# Mutating a minibinder against a TIGR02453 family protein

The target is a TIGR02453 family protein from Bacteroidota.

Target sequence: MDFKHLLDFLSRLSKNNNKDWFDTHKKEYESLRKEWVDFVGESIRAFGAFDSAMLELDPKKCIFRINRDVRFSKNKDPYKNNFGMSLSSGGKASDFCGYYLHIQPGECFIAGGAYQPMPDKLAAIRQEIDYNFAAFHKIVLDKNFVAQFGSLSGDKLVRPPKGYDIDNPAVEYLKHKGFIAYRKVDDKTLFDKYFMKELITSGKTMKPLIDFLNQAISN

Starting binder: MPEPVSQEEFVAWVREYRANGKPPNDEYIYLEDEKENFYKVRRKDFDIDEYAEKFGLYFLFLFFF

This is the structural model for those sequences.
């Protein structure tokens, strides 16, 4: 994957975000998309060494369309300014959470977990955290987890969710609506020949969180 | 005039939206408030600034990295 070319293309697309420009540069986009699918395939094989459920994924189904949904946005730009890779058990459409790589000029990141679980899955996650707080707390306080991702990310309620008391030992985690390991990536890190190793290290480090959440979702 | 809806109705709408990249019915948009109550409002009446003012910032359950 030529990340310098991808970031350059995404920057130019952002500055020329219209159909005429995109159509003129469509062959460039299709070439980058093909390289991206190949990188996703490489990532699937590499993640498979520690998470065998990833090996069943089709690389073409782990990427996103370049078109934006502008229906509810004041910004009417027709195209995204990013490429994304989503690796999850059962695929992108499943309820299971997984790993995510985001490529956007100046805004690249590695993430994983449950971004916006459905209300019934959110309830299941909270129930598991409440029941198994010692195990959950150990995962998010793990030295390697904290070194890479800091504290658990995701949107939080101000007040405890319905059915949980303010004096619950896990209450600050139960307030979460999203349960995310998040790590910013500098653009130049993508150009390192060892970037795949960094990606895999981050994936291994967040896997205990993903396993906990997916076990909760399975209940 | 947001109408209360069940969690089941909200989940069904969001699943179809995620699966197809578009809502199953363009007439309504579905919303969640800070207390995790669910509502629908006519799409023609939806204004993101007005919704945020009336319901806080727990609006559109939309997508994603």
């Amino acid at each position: 994957m030529d990340f310098k070319h991808l970031l350059d293309f995404l920057s130019r697309l952002s500055k020329n975000n219209n159909k005429d420009w995109f159509d003129t540069h469509k062959k460039e986009y299709e070439s980058l998309r093909k390289e991206w699918v190949d990188f996703v395939g490489e990532s699937i094989r590499a993640f498979g060494a520690f998470d065998s459920a990833m090996l069943e994924l089709d690389p073409k189904k782990c990427i996103f369309r370049i078109n934006r949904d502008v229906r509810f946005s004041k910004n009417k730009d027709p195209y995204k300014n990013n490429f994304g890779m989503s690796l999850s058990s059962g695929g992108k459409a499943s309820d299971f959470c997984g790993y995510y790589l985001h490529i956007q000029p100046g805004e690249c990141f590695i993430a994983g977990g449950a971004y916006q679980p459905m209300p019934d899955k959110l309830a299941a996650i909270r129930q598991e955290i409440d029941y198994n707080f010692a195990a959950f707390h150990k995962i998010v306080l793990d030295k390697n987890f904290v070194a890479q991702f800091g504290s658990l990310s995701g949107d939080k309620l101000v007040r405890p969710p319905k059915g949980y008391d303010i004096d619950n030992p896990a209450v600050e985690y139960l307030k979460h609506k999203g349960f995310i390991a998040y790590r910013k990536v500098d653009d130049k890190t993508l150009f390192d020949k060892y970037f795949m190793k960094e990606l895999i290290t981050s994936g291994k480090t967040m896997k205990p969180l993903i396993d906990f959440l997916n076990q909760a979702i399975s209940n | 005039m947001p109408e209360p809806v069940s969690q089941e109705e909200f989940v069904a709408w969001v699943r179809e939206y995620r699966a197809n990249g578009k809502p199953p019915n363009d007439e309504y948009i579905y919303l969640e408030d800070e207390k995790e109550n669910f509502y629908k409002v006519r799409r023609k009446d939806f204004d993101i600034d007005e919704y945020a003012e009336k319901f806080g910032l727990y609006f559109l359950f939309l997508f994603f990295f």

All structures and binding effects here are computed predictions, not laboratory measurements.

## The first helix and a loop beside target Phe72

Could V11I with R43M give the binder a tighter hold on the target?

Prediction: Yes, a tighter hold. Binder Ile11 keeps valine's contact with target Pro119 and, being one carbon larger, also reaches Asp120. Met43, in a binder loop, lies against target Phe72 as arginine did, but without the charge. Nonpolar packing may improve at either site, so neither mutation gets sole credit. This mutant becomes the template, the design that new mutants are built on and compared with.

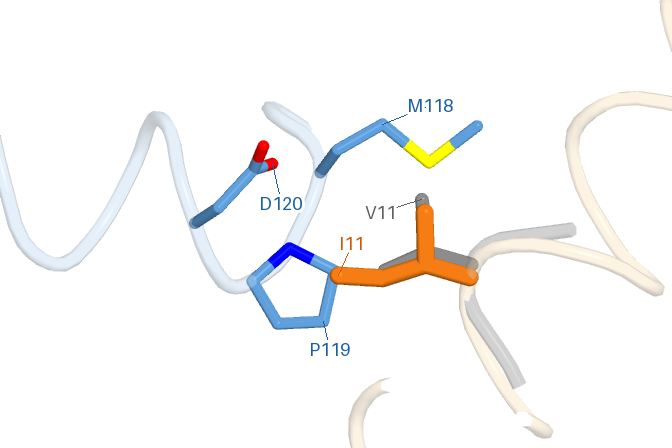
V11I, with the old side chain in gray, the new one in orange and target Met118, Pro119 and Asp120 in blue. In every panel, a dashed line is a polar contact in that particular model; the description keeps to bonds found in a majority of the models.

Is R18H worth making in the binder?

Prediction: Probably not; binding is expected to fall sharply. Arg18, in the binder's first helix, rests against target Met118, which the shorter histidine only grazes. Binder Phe63 also loses contact with target Tyr115.

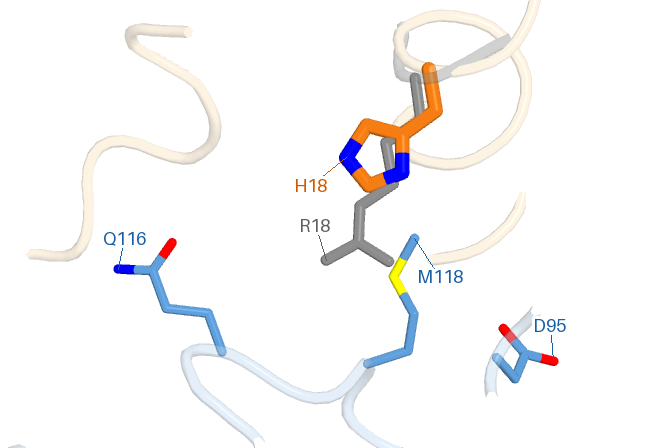
R18H beside target Asp95, Gln116 and Met118.

Is R18T a good idea or a bad idea for binding?

Prediction: A bad idea; modelled binding drops steeply. Threonine makes no lasting target contact, the binder shifts, and its tail loses contacts with target Gln116 and Tyr115. Together with histidine, this suggests that the position needs arginine's reach.

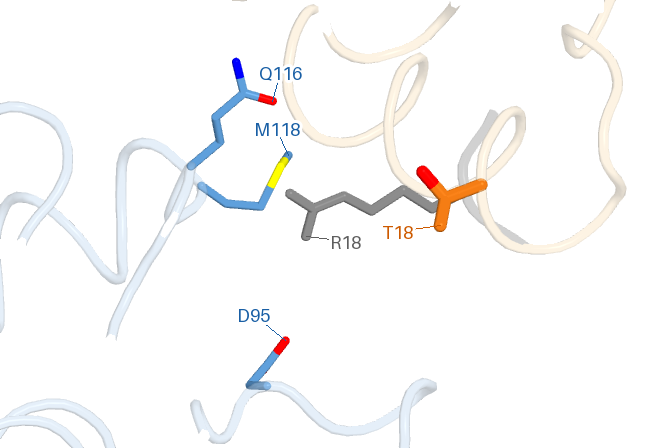
R18T beside target Asp95, Gln116 and Met118.

## The loops and the second strand

Could K35E tighten the binder's hold?

Prediction: No, the hold stays similar. Lys35, in a binder loop, only brushes target Lys162, whereas glutamate forms a salt bridge with target Arg159. The new charge pair brings no clear gain, perhaps because water competes for both partners. The template keeps Lys35.

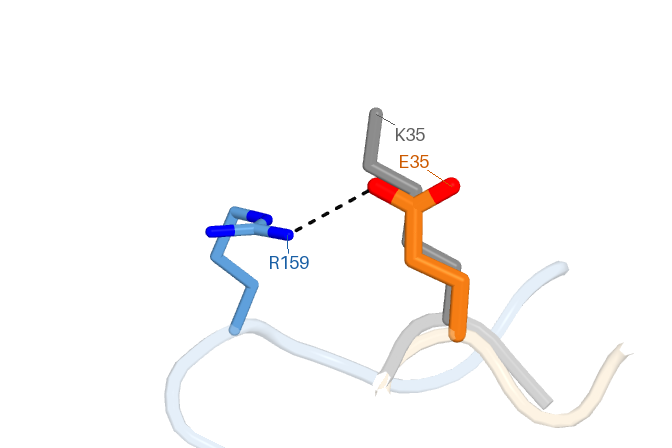
K35E with target Arg159.

Would G56F be worthwhile?

Prediction: Probably, yes; a gain in binding is expected. Binder Gly56 has no stable target contact, while phenylalanine extends from this loop to target Leu157 and Lys177. Its ring plausibly suits the leucine and the hydrocarbon stem of the lysine. The binder also shifts, bringing its Tyr58 against target Gln116 and its Phe64 against target Tyr100 while giving up other tail contacts, so the gain may not be purely local. G56F joins the template.

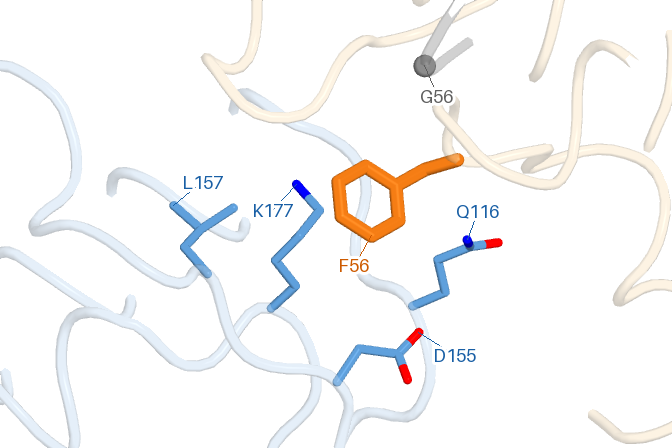
G56F near target Gln116, Asp155, Leu157 and Lys177, with the old binder laid onto the new pose.

F38Y: good or bad for binding?

Prediction: Bad; computed binding drops. Either ring, projecting from the binder's second strand, sits against target Pro119, but binder Phe64 now loses target Tyr100. Tyrosine's polar hydroxyl may be awkward to accommodate at this nonpolar contact.

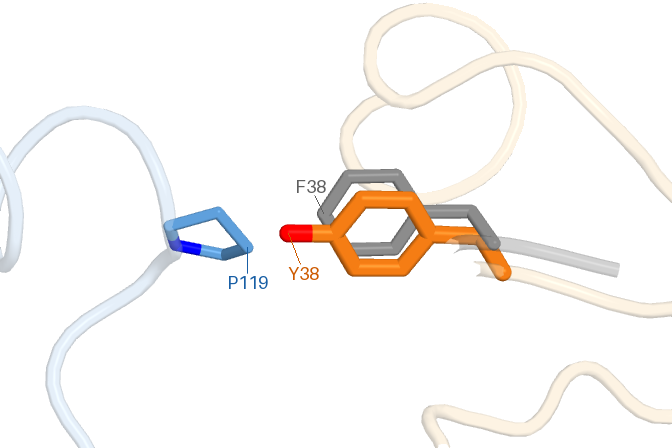
F38Y with target Pro119.

Could G21D with F56A give a firmer grip?

Prediction: No, a looser one. Binder Gly21 makes a backbone hydrogen bond to target Arg71; aspartate loses it and only skims target Arg65 and Asp69. Binder Ala56 gives up the ring's packing against target Leu157 and Lys177 and scarcely meets Gln116. Either loop mutation could account for the decline.

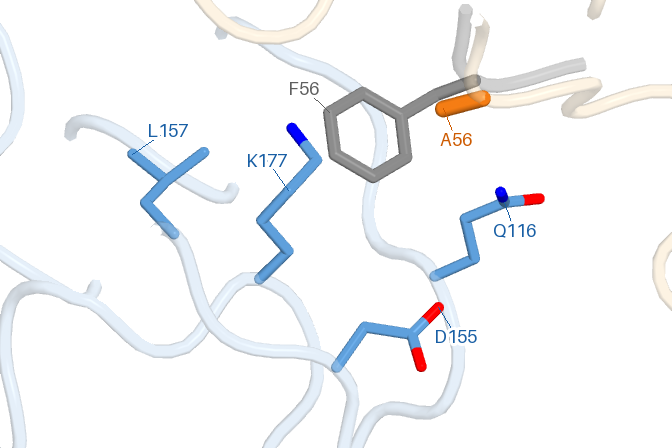
F56A near target Gln116, Asp155, Leu157 and Lys177.

Is it worth combining N37W and Y58H?

Prediction: Probably not; a large fall in binding is expected. Binder Asn37 hydrogen-bonds to target Lys162, but the bulky tryptophan finds no steady partner. Binder Tyr58 lies against target Gln116 and Pro119, whereas the smaller histidine makes only glancing contact with Gln116 and Pro117. The binder also moves, and the two effects cannot be separated.

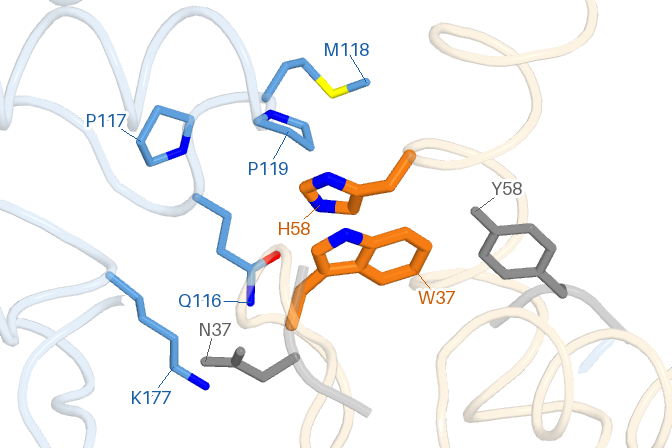
Y58H and N37W near target Gln116, Pro117, Met118, Pro119 and Lys177, with the old binder laid onto the new pose.

## The first helix and the tail

Is R18A with P23G a good or a bad move?

Prediction: A bad one; modelled affinity drops sharply. In this template, binder Arg18 hydrogen-bonds to target Gln116, including its backbone, and leans on Met118. Alanine does none of this. Binder Gly23 loses proline's light touch on target Arg71 and may loosen its loop. The result fits the other Arg18 replacements, though P23G may contribute.

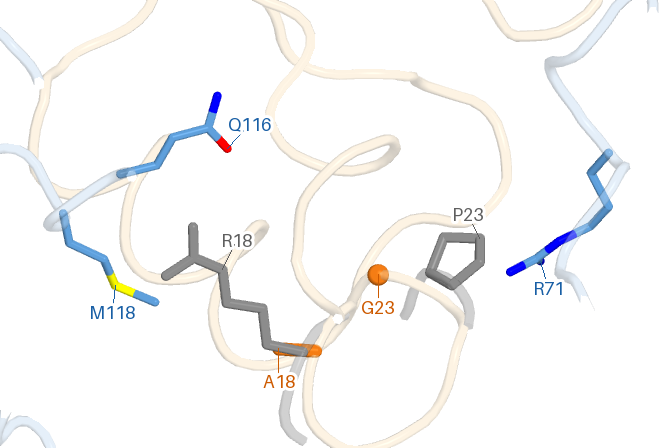
R18A and P23G with target Arg71, Gln116 and Met118.

Could L62I strengthen the hold on the target?

Prediction: No, it stays about the same. Neither leucine nor isoleucine at this spot in the binder's tail keeps in contact with the target, so moving a nonpolar branch probably matters little. Leu62 stays.

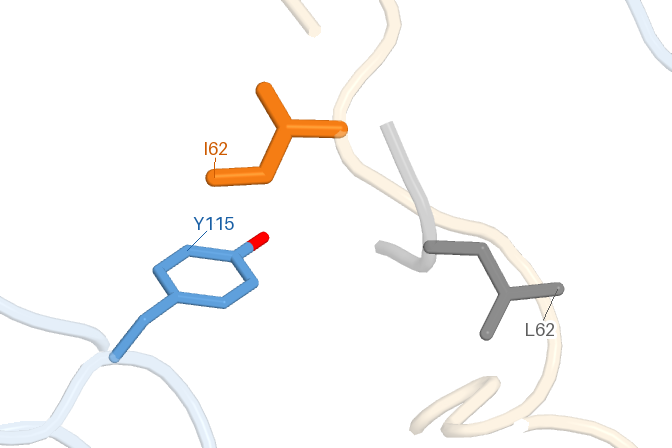
L62I near target Tyr115, with the old binder laid onto the new pose.

What about I11F: is it worth it?

Prediction: Probably not; binding is expected to fall a long way. Binder Ile11 fits against target Pro119 and Asp120. With phenylalanine, the binder cannot be placed reliably, so its contacts are unknown. The ring may be too large for a site that accepts valine and isoleucine.

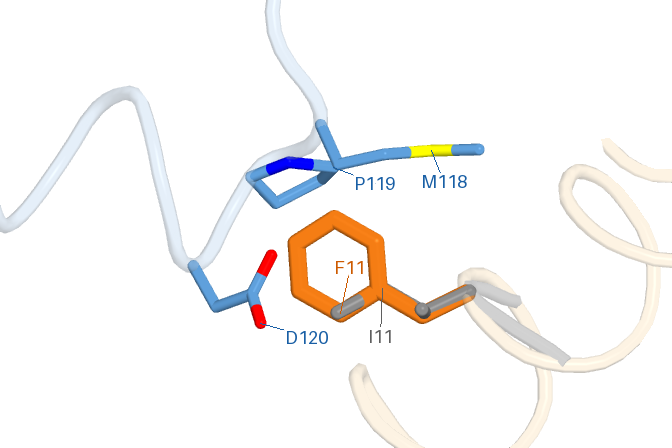
I11F near target Met118, Pro119 and Asp120, with the mutant laid onto the template's pose.

R15Y: good idea or bad idea?

Prediction: Bad idea; computed binding weakens. Binder Arg15 forms salt bridges with target Asp95 and Asp120 and touches Met118. Tyrosine keeps the methionine contact and hydrogen-bonds to Asp95, but lacks the positive charge that these acidic residues appear to favor. Binder Phe64 also parts from target Tyr100 and Tyr115.

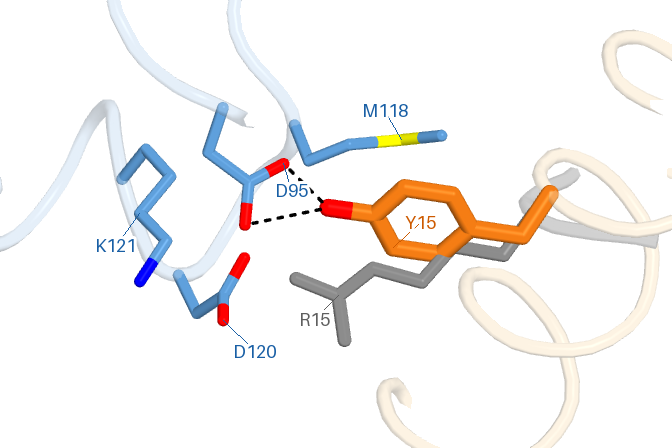
R15Y with target Asp95, Met118, Asp120 and Lys121.

## Around target Lys162 and Phe72

Could N37E make the binder hold on more tightly?

Prediction: No, the hold is much the same. Binder Asn37 hydrogen-bonds to target Lys162, which glutamate hardly touches despite its opposite charge. The bond may be dispensable, or loose charge attraction may offset its loss. The template keeps Asn37.

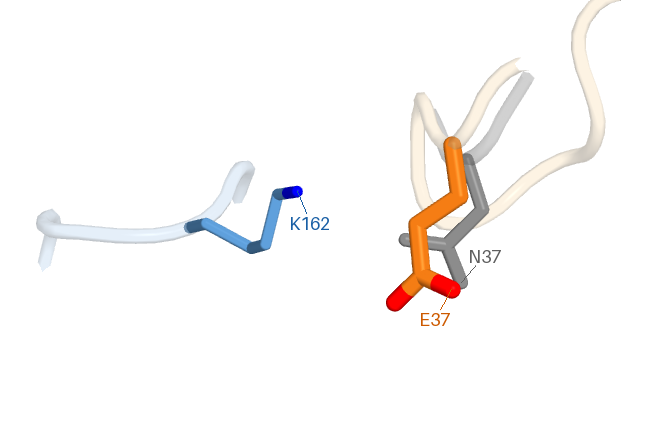
N37E with target Lys162.

Is I29V a mutation worth having?

Prediction: Probably, yes; binding is expected to improve. Valine, in the binder's first strand, is one carbon smaller than isoleucine, and both rest on target Phe72. The contacts do not explain the gain. I29V enters the template.

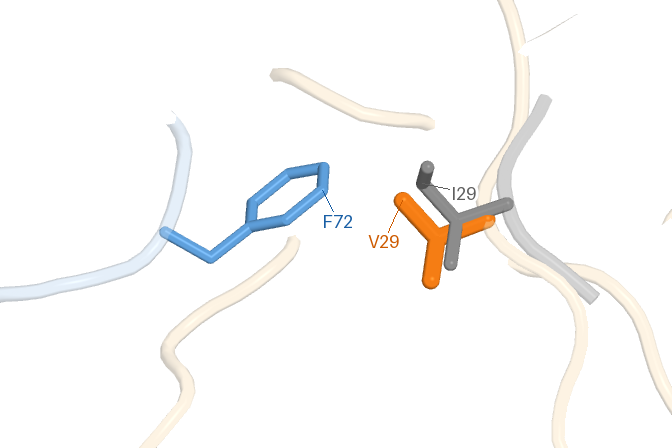
I29V with target Phe72.

Would F46L be good or bad for binding?

Prediction: Bad; modelled binding drops greatly. Phe46, in a binder loop, meets target Phe72, and so does leucine. Binder Gly21 even gains a backbone hydrogen bond to target Arg71. The contacts alone leave the loss unexplained, though packing between aromatic rings may offer something leucine cannot.

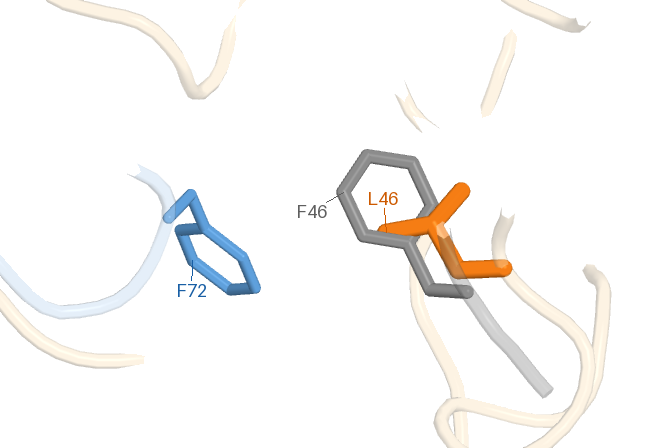
F46L with target Phe72.

## The whole interface

The best design carries V11I, I29V, R43M and G56F. It is predicted to bind far better than the starting binder, with a confidently modelled interface.

Final binder: MPEPVSQEEFIAWVREYRANGKPPNDEYVYLEDEKENFYKVRMKDFDIDEYAEKFFLYFLFLFFF

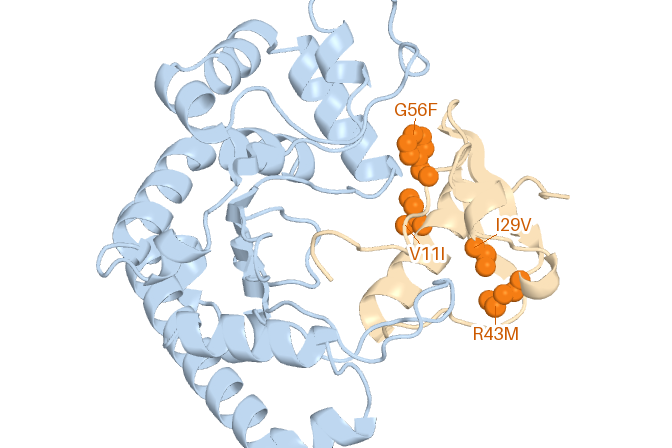
The final complex, with the target in pale blue, the binder in pale orange and side chains that differ from the start as orange spheres.

What does this target want from a binder?

Along target Gln116 to Asp120, the predictions favor a binder helix with a branched nonpolar residue at position 11, Arg15 to pair with target Asp95, and Arg18 to reach target Gln116 and Met118. Binder Phe38 adds nonpolar packing on target Pro119, and binder Tyr58 covers target Gln116.

Around target Phe72, they favor a hydrophobic binder cluster that includes a small Val29, an aromatic Phe46 and Met43, although Met43 is only tested alongside Ile11. At target Leu157 and Lys177, they favor a ring at binder position 56. Binder Glu32 and Glu36 form salt bridges with that lysine, but no mutant tests them.

The predictions argue against shortening binder Arg18, replacing Arg15 with tyrosine, putting a bulky ring at position 11, adding a hydroxyl to Phe38 or trading Phe46 for leucine. A new contact is not enough in itself: the salt bridge from binder Glu35 leaves predicted binding about where it was.